User: The surface to cover is a mostly helical face of the target, rich in tyrosines and edged by a polar loop. The target is a HEPN domain-containing protein from Halanaerobium, and the binder is a 73-residue minibinder. Here are the starting sequences.
Target: MAAEKEHLKQAWHNTILSKELSDQKQVHYRDWIITVSFYAALHFVEAWLSTTEMVSAVKYKNSNNVKESIHKIRSDLVKKNTDRRTAHSYKQLYTMSMQARYLMNNGAITTYNYFDNSDAERAVSDYLVNIISYFNYNDSQDEFEISDILN
Binder: GALADFERMLEEAGDDEDDLEILEKSLQDPKFVKAFFEGAAEEGGKGPFSKEEIEKYVAEMIEEIRARRAKLQ
Which residues meet?

Expert: No binding has been measured here; the structures and every outcome are computed. In the model, the binder's first three helices lie across the target's Tyr94, Met98, Arg101, Tyr102 and Tyr114, with Asn105 and Asn106 in the loop alongside. Leu23 and Phe32 supply greasy contacts, while Asp19 and Lys31 supply hydrogen bonds.

User: Classify the effect of D5Q + E12I on interface affinity: enhancing, neutral, or detrimental?

Expert: Enhancing, by prediction, so this mutant becomes the reference. Both positions are on helix 1. Glu12 packs on the target's Arg101 and Tyr102 and forms a salt bridge with Arg101; Ile12 gives up the salt bridge but keeps the packing. Residue 5 shifts from Asn106 to Asn105. Perhaps a greasy side chain suits Tyr102 better than a charged one, though the two mutations are not separated.

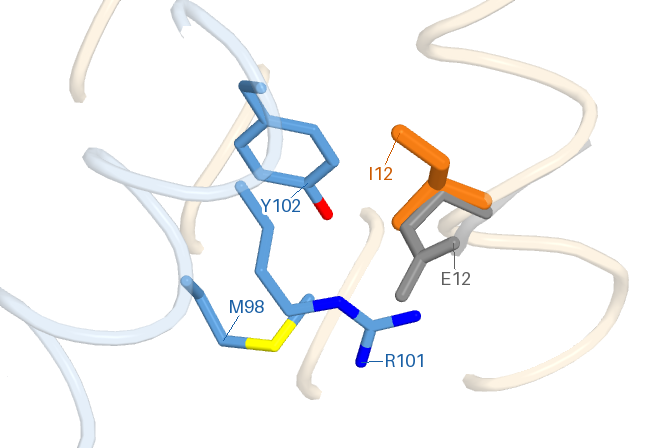
E12I beside the target's Met98, Arg101 and Tyr102, with the old side chain in gray, the new one in orange and the target's residues in blue. These views use one predicted model apiece and draw its polar contacts as dashes; the description keeps to bonds found in a majority of the models.

User: Suppose someone swapped in I12M + F36Y. Would that be an upgrade for binding?

Expert: No, a large predicted downgrade, and the reference stays. Met12 still packs on the target's Arg101 and Tyr102, and Tyr36, on helix 3, touches Leu103 more firmly than Phe36 does. The contacts therefore don't explain the drop. Methionine's floppier chain may be one cost.

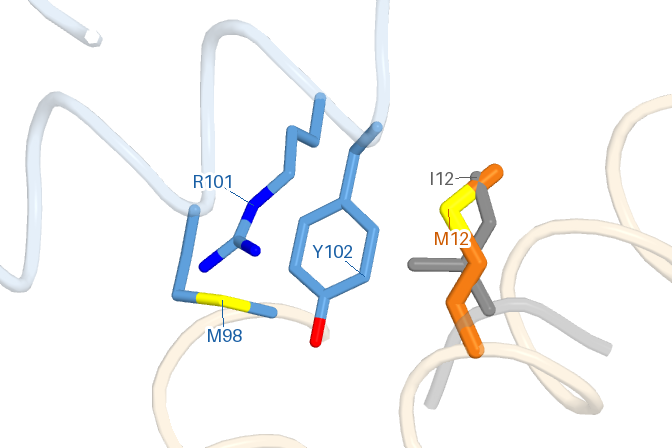
I12M beside the target's Met98, Arg101 and Tyr102.

User: We would like to know, if possible, whether the Q5L + E42N mutant should be considered a downgrade from the reference.

Expert: Yes, a predicted downgrade, so neither mutation is kept. Leu5 reaches both Asn105 and Asn106 of the target, where Gln5 packs on Asn105 alone. On helix 3, Asn42 loses Glu42's slight touch on Ile109. A likely reason is that greasy leucine is a poor partner for polar asparagines.

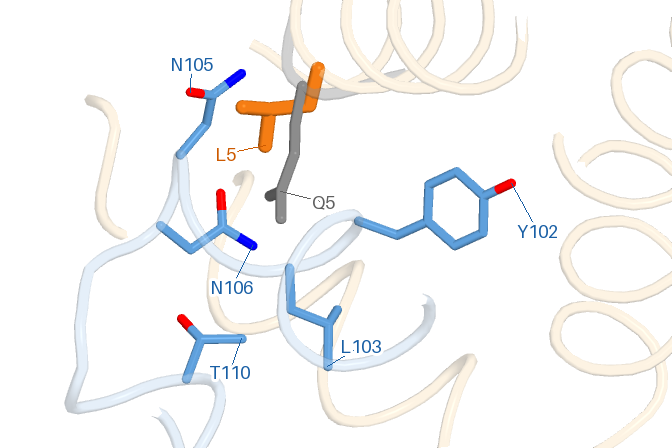
Q5L beside the target's Tyr102, Leu103, Asn105, Asn106 and Thr110.

User: I would appreciate it if you could let me know whether Q5F + I12A + G39A tends to improve or spoil binding to the target.

Expert: It tends to spoil it, and badly, according to the prediction; the reference stands. The model can't place this mutant reliably, so its new contacts can't be read. What is at stake is Gln5's packing on Asn105, Ile12's on Arg101 and Tyr102, and a light touch of helix 3's Gly39 on Thr110. Alanine at 12 probably leaves too little side chain to cover Tyr102, but the three mutations can't be told apart.

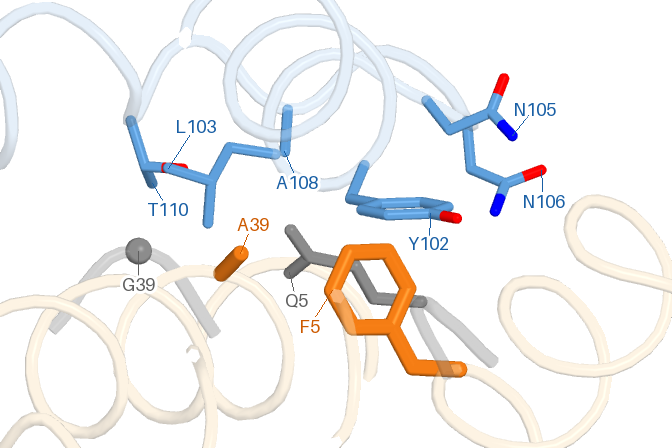
Q5F and G39A beside the target's Tyr102, Leu103, Asn105, Asn106, Ala108 and Thr110.

User: Should D19E + E43I go into the affinity-maturation round?

Expert: No; it is predicted to undermine binding, and the reference is unchanged. Glu19, on helix 2, keeps all that Asp19 has: the hydrogen bond to the target's Tyr94, the packing on Met98 and the backbone hydrogen bond to Tyr102. Ile43, on helix 3, even packs on Asn106, which Glu43 only grazes. Nothing in these contacts accounts for the loss.

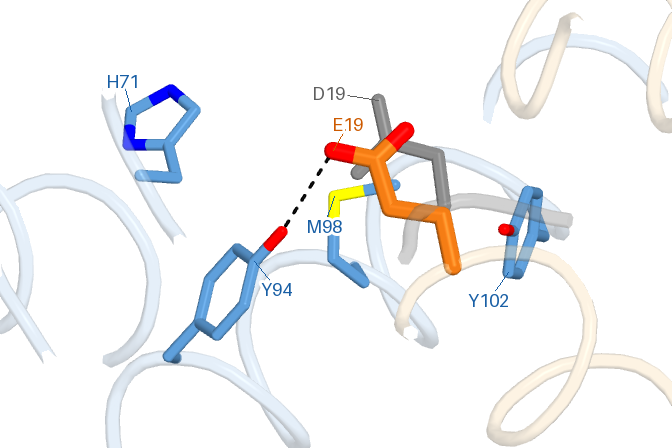
D19E beside the target's His71, Tyr94, Met98 and Tyr102.

User: Classify the effect of A13L + F32Y on interface affinity: enhancing, neutral, or detrimental?

Expert: Detrimental, strongly so in the prediction, and the reference holds. Ala13, on helix 1, packs on the target's Tyr102; Phe32, on helix 3, packs on Gln99, Leu103 and Tyr114. The mutant has no reliable modelled placement to compare. Leucine's extra bulk at 13 may crowd a tight spot, but tyrosine's added hydroxyl at 32 could equally be to blame.

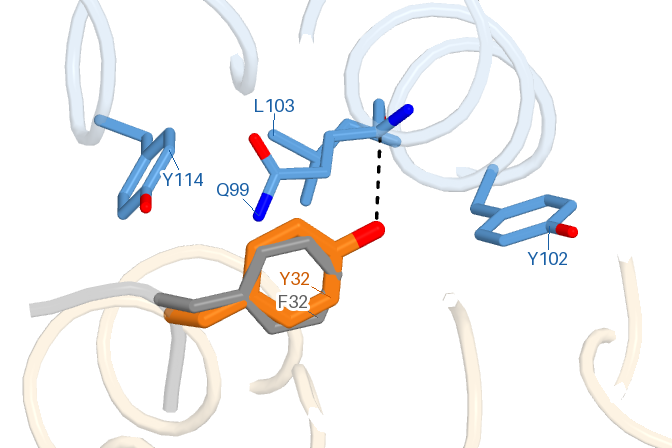
F32Y beside the target's Gln99, Tyr102, Leu103 and Tyr114.

User: Suppose someone swapped in R8Q + D19V + L23I. Would that be an upgrade for binding?

Expert: No, a steep downgrade as modelled, and the reference carries on. Arg8 only grazes the target's Asn105 and Asn106, but Asp19 hydrogen-bonds to Tyr94 and Leu23 packs on Tyr102. The mutant's own pose is too uncertain to read. Valine can't make a side-chain hydrogen bond, so losing the one to Tyr94 is a plausible part of the damage.

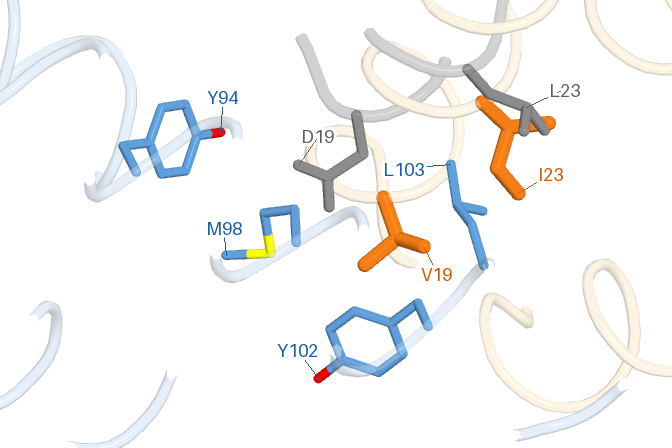
D19V and L23I beside the target's Tyr94, Met98, Tyr102 and Leu103.

User: We would like to know, if possible, whether the A35L + E42K mutant should be considered a downgrade from the reference.

Expert: Yes, a downgrade by prediction; the reference keeps both old residues. Leu35, on helix 3, packs on the target's Asn113 and Tyr114 just as Ala35 does, and its backbone gains a hydrogen bond to Asn106. Lys42 trades a slight touch on Ile109 for one on Thr110. The contacts look no poorer, so the reason stays open; leucine may simply be too large here.

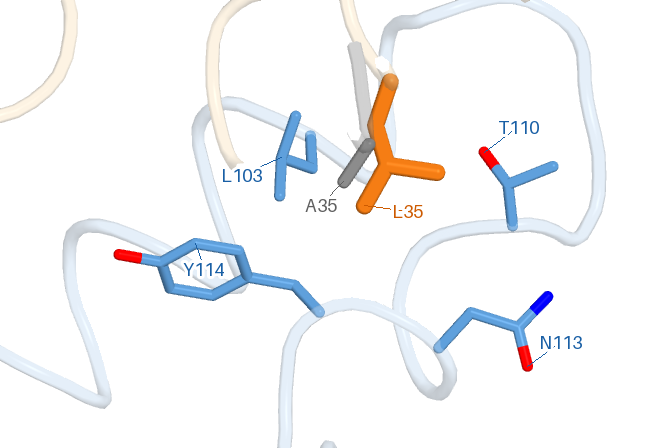
A35L beside the target's Leu103, Thr110, Asn113 and Tyr114.

User: I would appreciate it if you could let me know whether E38V + E42W tends to improve or spoil binding to the target.

Expert: It seems to do neither in the prediction, and the reference is retained. Glu38, on helix 3, hydrogen-bonds to the target's Asn113, while Val38 barely reaches it. Trp42 has no lasting contact with the target, and Glu42 has only a faint one with Ile109. The hydrogen bond to Asn113 may add little, unless one mutation offsets the other.

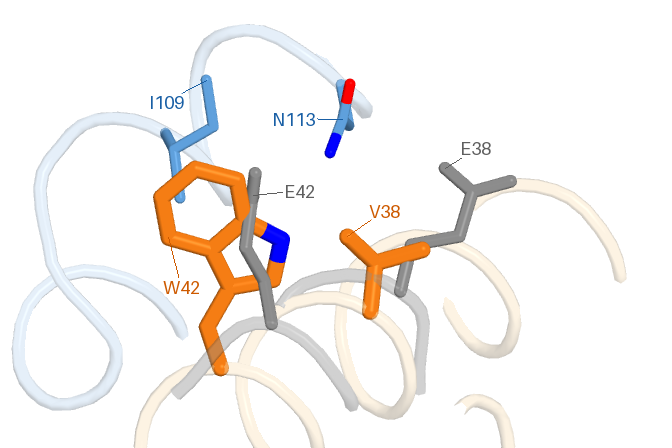
E38V and E42W beside the target's Ile109 and Asn113.

User: Should I12Y + L23K + D29R go into the affinity-maturation round?

Expert: No; binding is predicted to suffer heavily, so the reference remains. There are gains: Tyr12 adds Met98 to Arg101 and Tyr102, Arg29 hydrogen-bonds to Tyr114, and the binder's Asp18 forms a salt bridge with the target's Lys91. Against that, Asp19 loses its packing on Met98 and its backbone hydrogen bond to Tyr102. Lys23 still packs on Tyr102, but a charged side chain is probably a poor stand-in for leucine there.

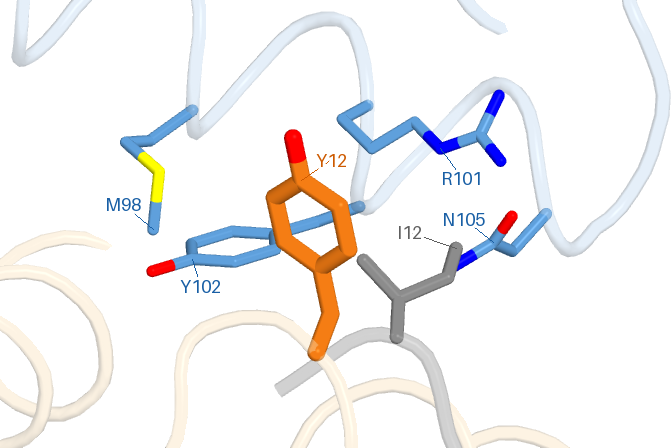
I12Y beside the target's Met98, Arg101, Tyr102 and Asn105.

User: Classify the effect of A2V + A35V + A40V on interface affinity: enhancing, neutral, or detrimental?

Expert: Enhancing, as predicted, and this mutant is the new reference. Residues 2 and 40 have no steady contact with the target before or after. At 35, alanine packs on Asn113 and Tyr114, whereas valine packs on Leu103 and Tyr114. Valine's modest extra greasy surface may suit that spot, though the other two mutations could also contribute.

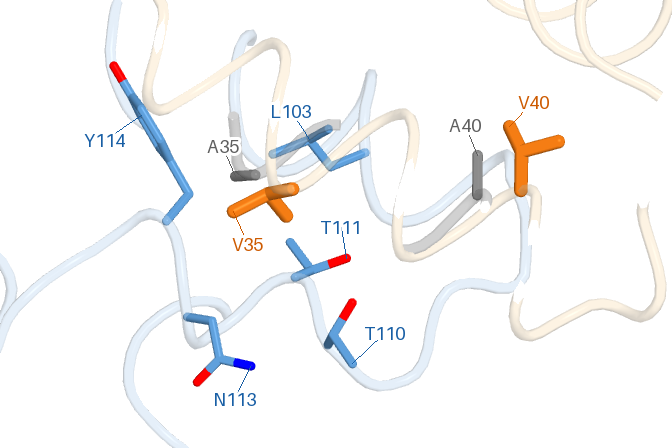
A35V and A40V beside the target's Leu103, Thr110, Thr111, Asn113 and Tyr114.

User: Suppose someone swapped in E11K + A67R. Would that be an upgrade for binding?

Expert: Yes, a predicted upgrade, and both mutations join the reference. Neither residue 11, on helix 1, nor residue 67, on helix 4, steadily touches the target, before or after. Both mutations make the binder more positive, but the contacts don't show why that would help.

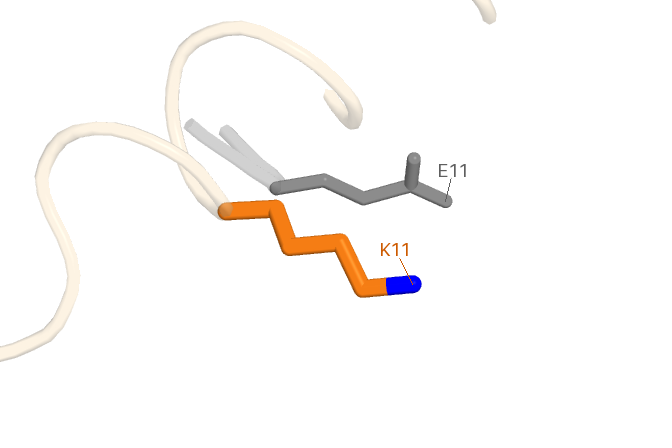
E11K, with no target residue close enough to be drawn.

User: We would like to know, if possible, whether the E42Q + E43K mutant should be considered a downgrade from the reference.

Expert: No, essentially a lateral move in the prediction, and the reference stays put. Glu42 now packs on the target's Ala108; Gln42 only skims Ala108, Ile109 and Thr110. Residue 43 grazes Gly107 as glutamate, and Asn106 and Gly107 as lysine. Such thin contacts probably carry little of the binding.

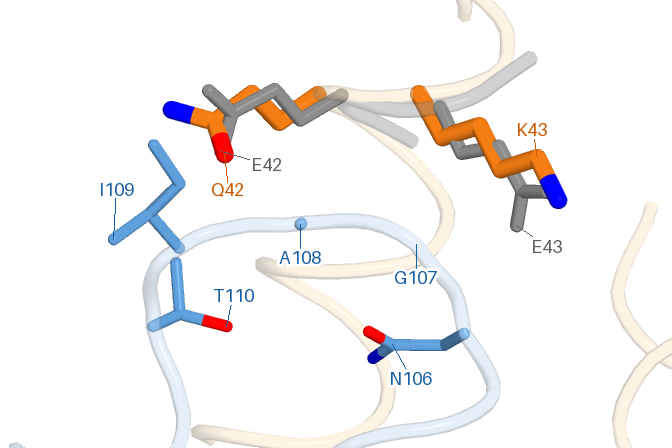
E43K and E42Q beside the target's Asn106, Gly107, Ala108, Ile109 and Thr110.

User: I would appreciate it if you could let me know whether F32R + G39I tends to improve or spoil binding to the target.

Expert: It tends to spoil it, by a wide predicted margin, and the reference is kept. Phe32 packs on the target's Gln99, Leu103 and Tyr114, and Gly39 lightly touches Ala108 and Thr110. The mutant can't be placed with confidence. Putting a charged arginine where an aromatic ring meets Leu103 is a likely cause, with isoleucine's bulk at 39 a possible second.

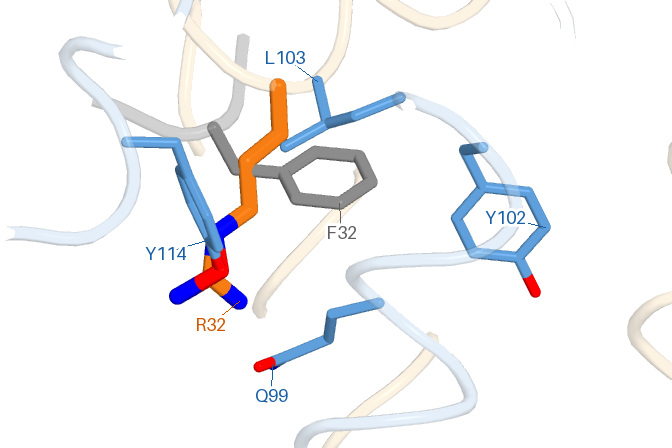
F32R beside the target's Gln99, Tyr102, Leu103 and Tyr114.

User: Should K31F + G39Y go into the affinity-maturation round?

Expert: No; the prediction has it sharply undermining binding, and the reference stands. Lys31, on helix 3, hydrogen-bonds to the backbone of the target's Tyr114 and packs on that residue; Phe31 keeps only the packing. Tyr39 gains a hydrogen bond to Asn105 and packs on Asn105 and Thr110, yet this doesn't rescue the mutant. The lost hydrogen bond at 31 may matter, as may the bulk at 39.

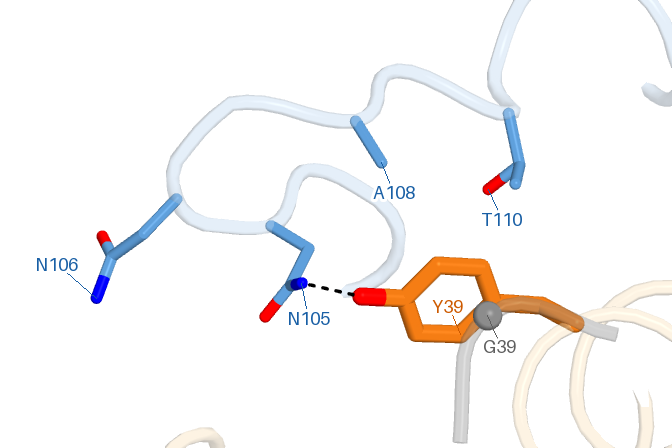
G39Y beside the target's Asn105, Asn106, Ala108 and Thr110.

User: Classify the effect of I12L + D19T on interface affinity: enhancing, neutral, or detrimental?

Expert: Detrimental, by prediction, so the reference keeps Ile12 and Asp19. Leu12 packs on the target's Arg101 and Tyr102 as isoleucine does. Thr19 keeps the packing on Met98 and the backbone hydrogen bond to Tyr102 but loses the hydrogen bond to Tyr94, and the binder's Ile22 no longer packs on Tyr94. That weaker hold on Tyr94 is the likeliest reason.

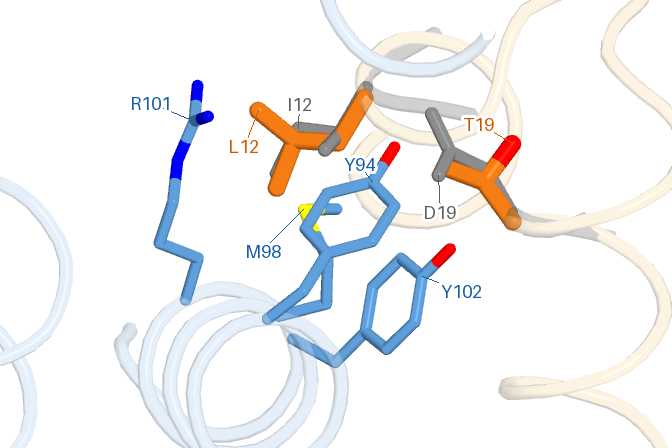
D19T and I12L beside the target's Tyr94, Met98, Arg101 and Tyr102.

User: That covers every mutant. Which design is best overall?

Expert: The reference as it now stands, carrying D5Q, E12I, A2V, A35V, A40V, E11K and A67R. It is predicted to bind far better than the starting design.
Final binder: GVLAQFERMLKIAGDDEDDLEILEKSLQDPKFVKVFFEGVAEEGGKGPFSKEEIEKYVAEMIEEIRRRRAKLQ

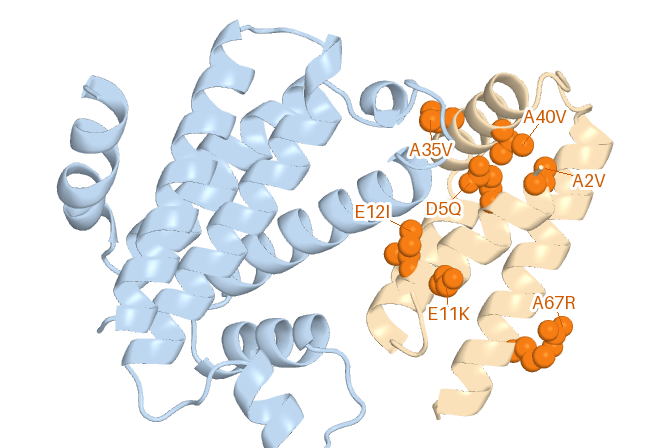
The whole final complex, with the target in pale blue, the binder in pale orange and the side chains that differ from the start as orange spheres.

User: So what does this target want from a binder?

Expert: The predictions favor a greasy centre held in place by a few well-placed polar groups. Around the target's Tyr102, they favor isoleucine at 12, leucine at 23 and small alanine at 13. Isoleucine at 12 outranks glutamate, methionine, alanine, tyrosine and leucine, although each comparison includes other mutations. Phenylalanine at 32 suits Gln99, Leu103 and Tyr114, and both tyrosine and arginine there appear in mutants that fare far worse. Valine at 35 looks like a good size beside Leu103 and Tyr114.

For polar contacts, keep aspartate at 19 for Tyr94 and lysine at 31 for the backbone of Tyr114. Near the asparagine loop, glutamine at 5 is favored over leucine or phenylalanine.

Avoid charge at 23 and 32, and avoid replacing Gly39: alanine, isoleucine and tyrosine there all appear in heavily weakened mutants, never alone. Positions 38, 42 and 43 look more forgiving, since some mutants there hold level. Finally, mutations away from the interface can accompany a predicted gain, as at 11 and 67, even when the contacts can't say why.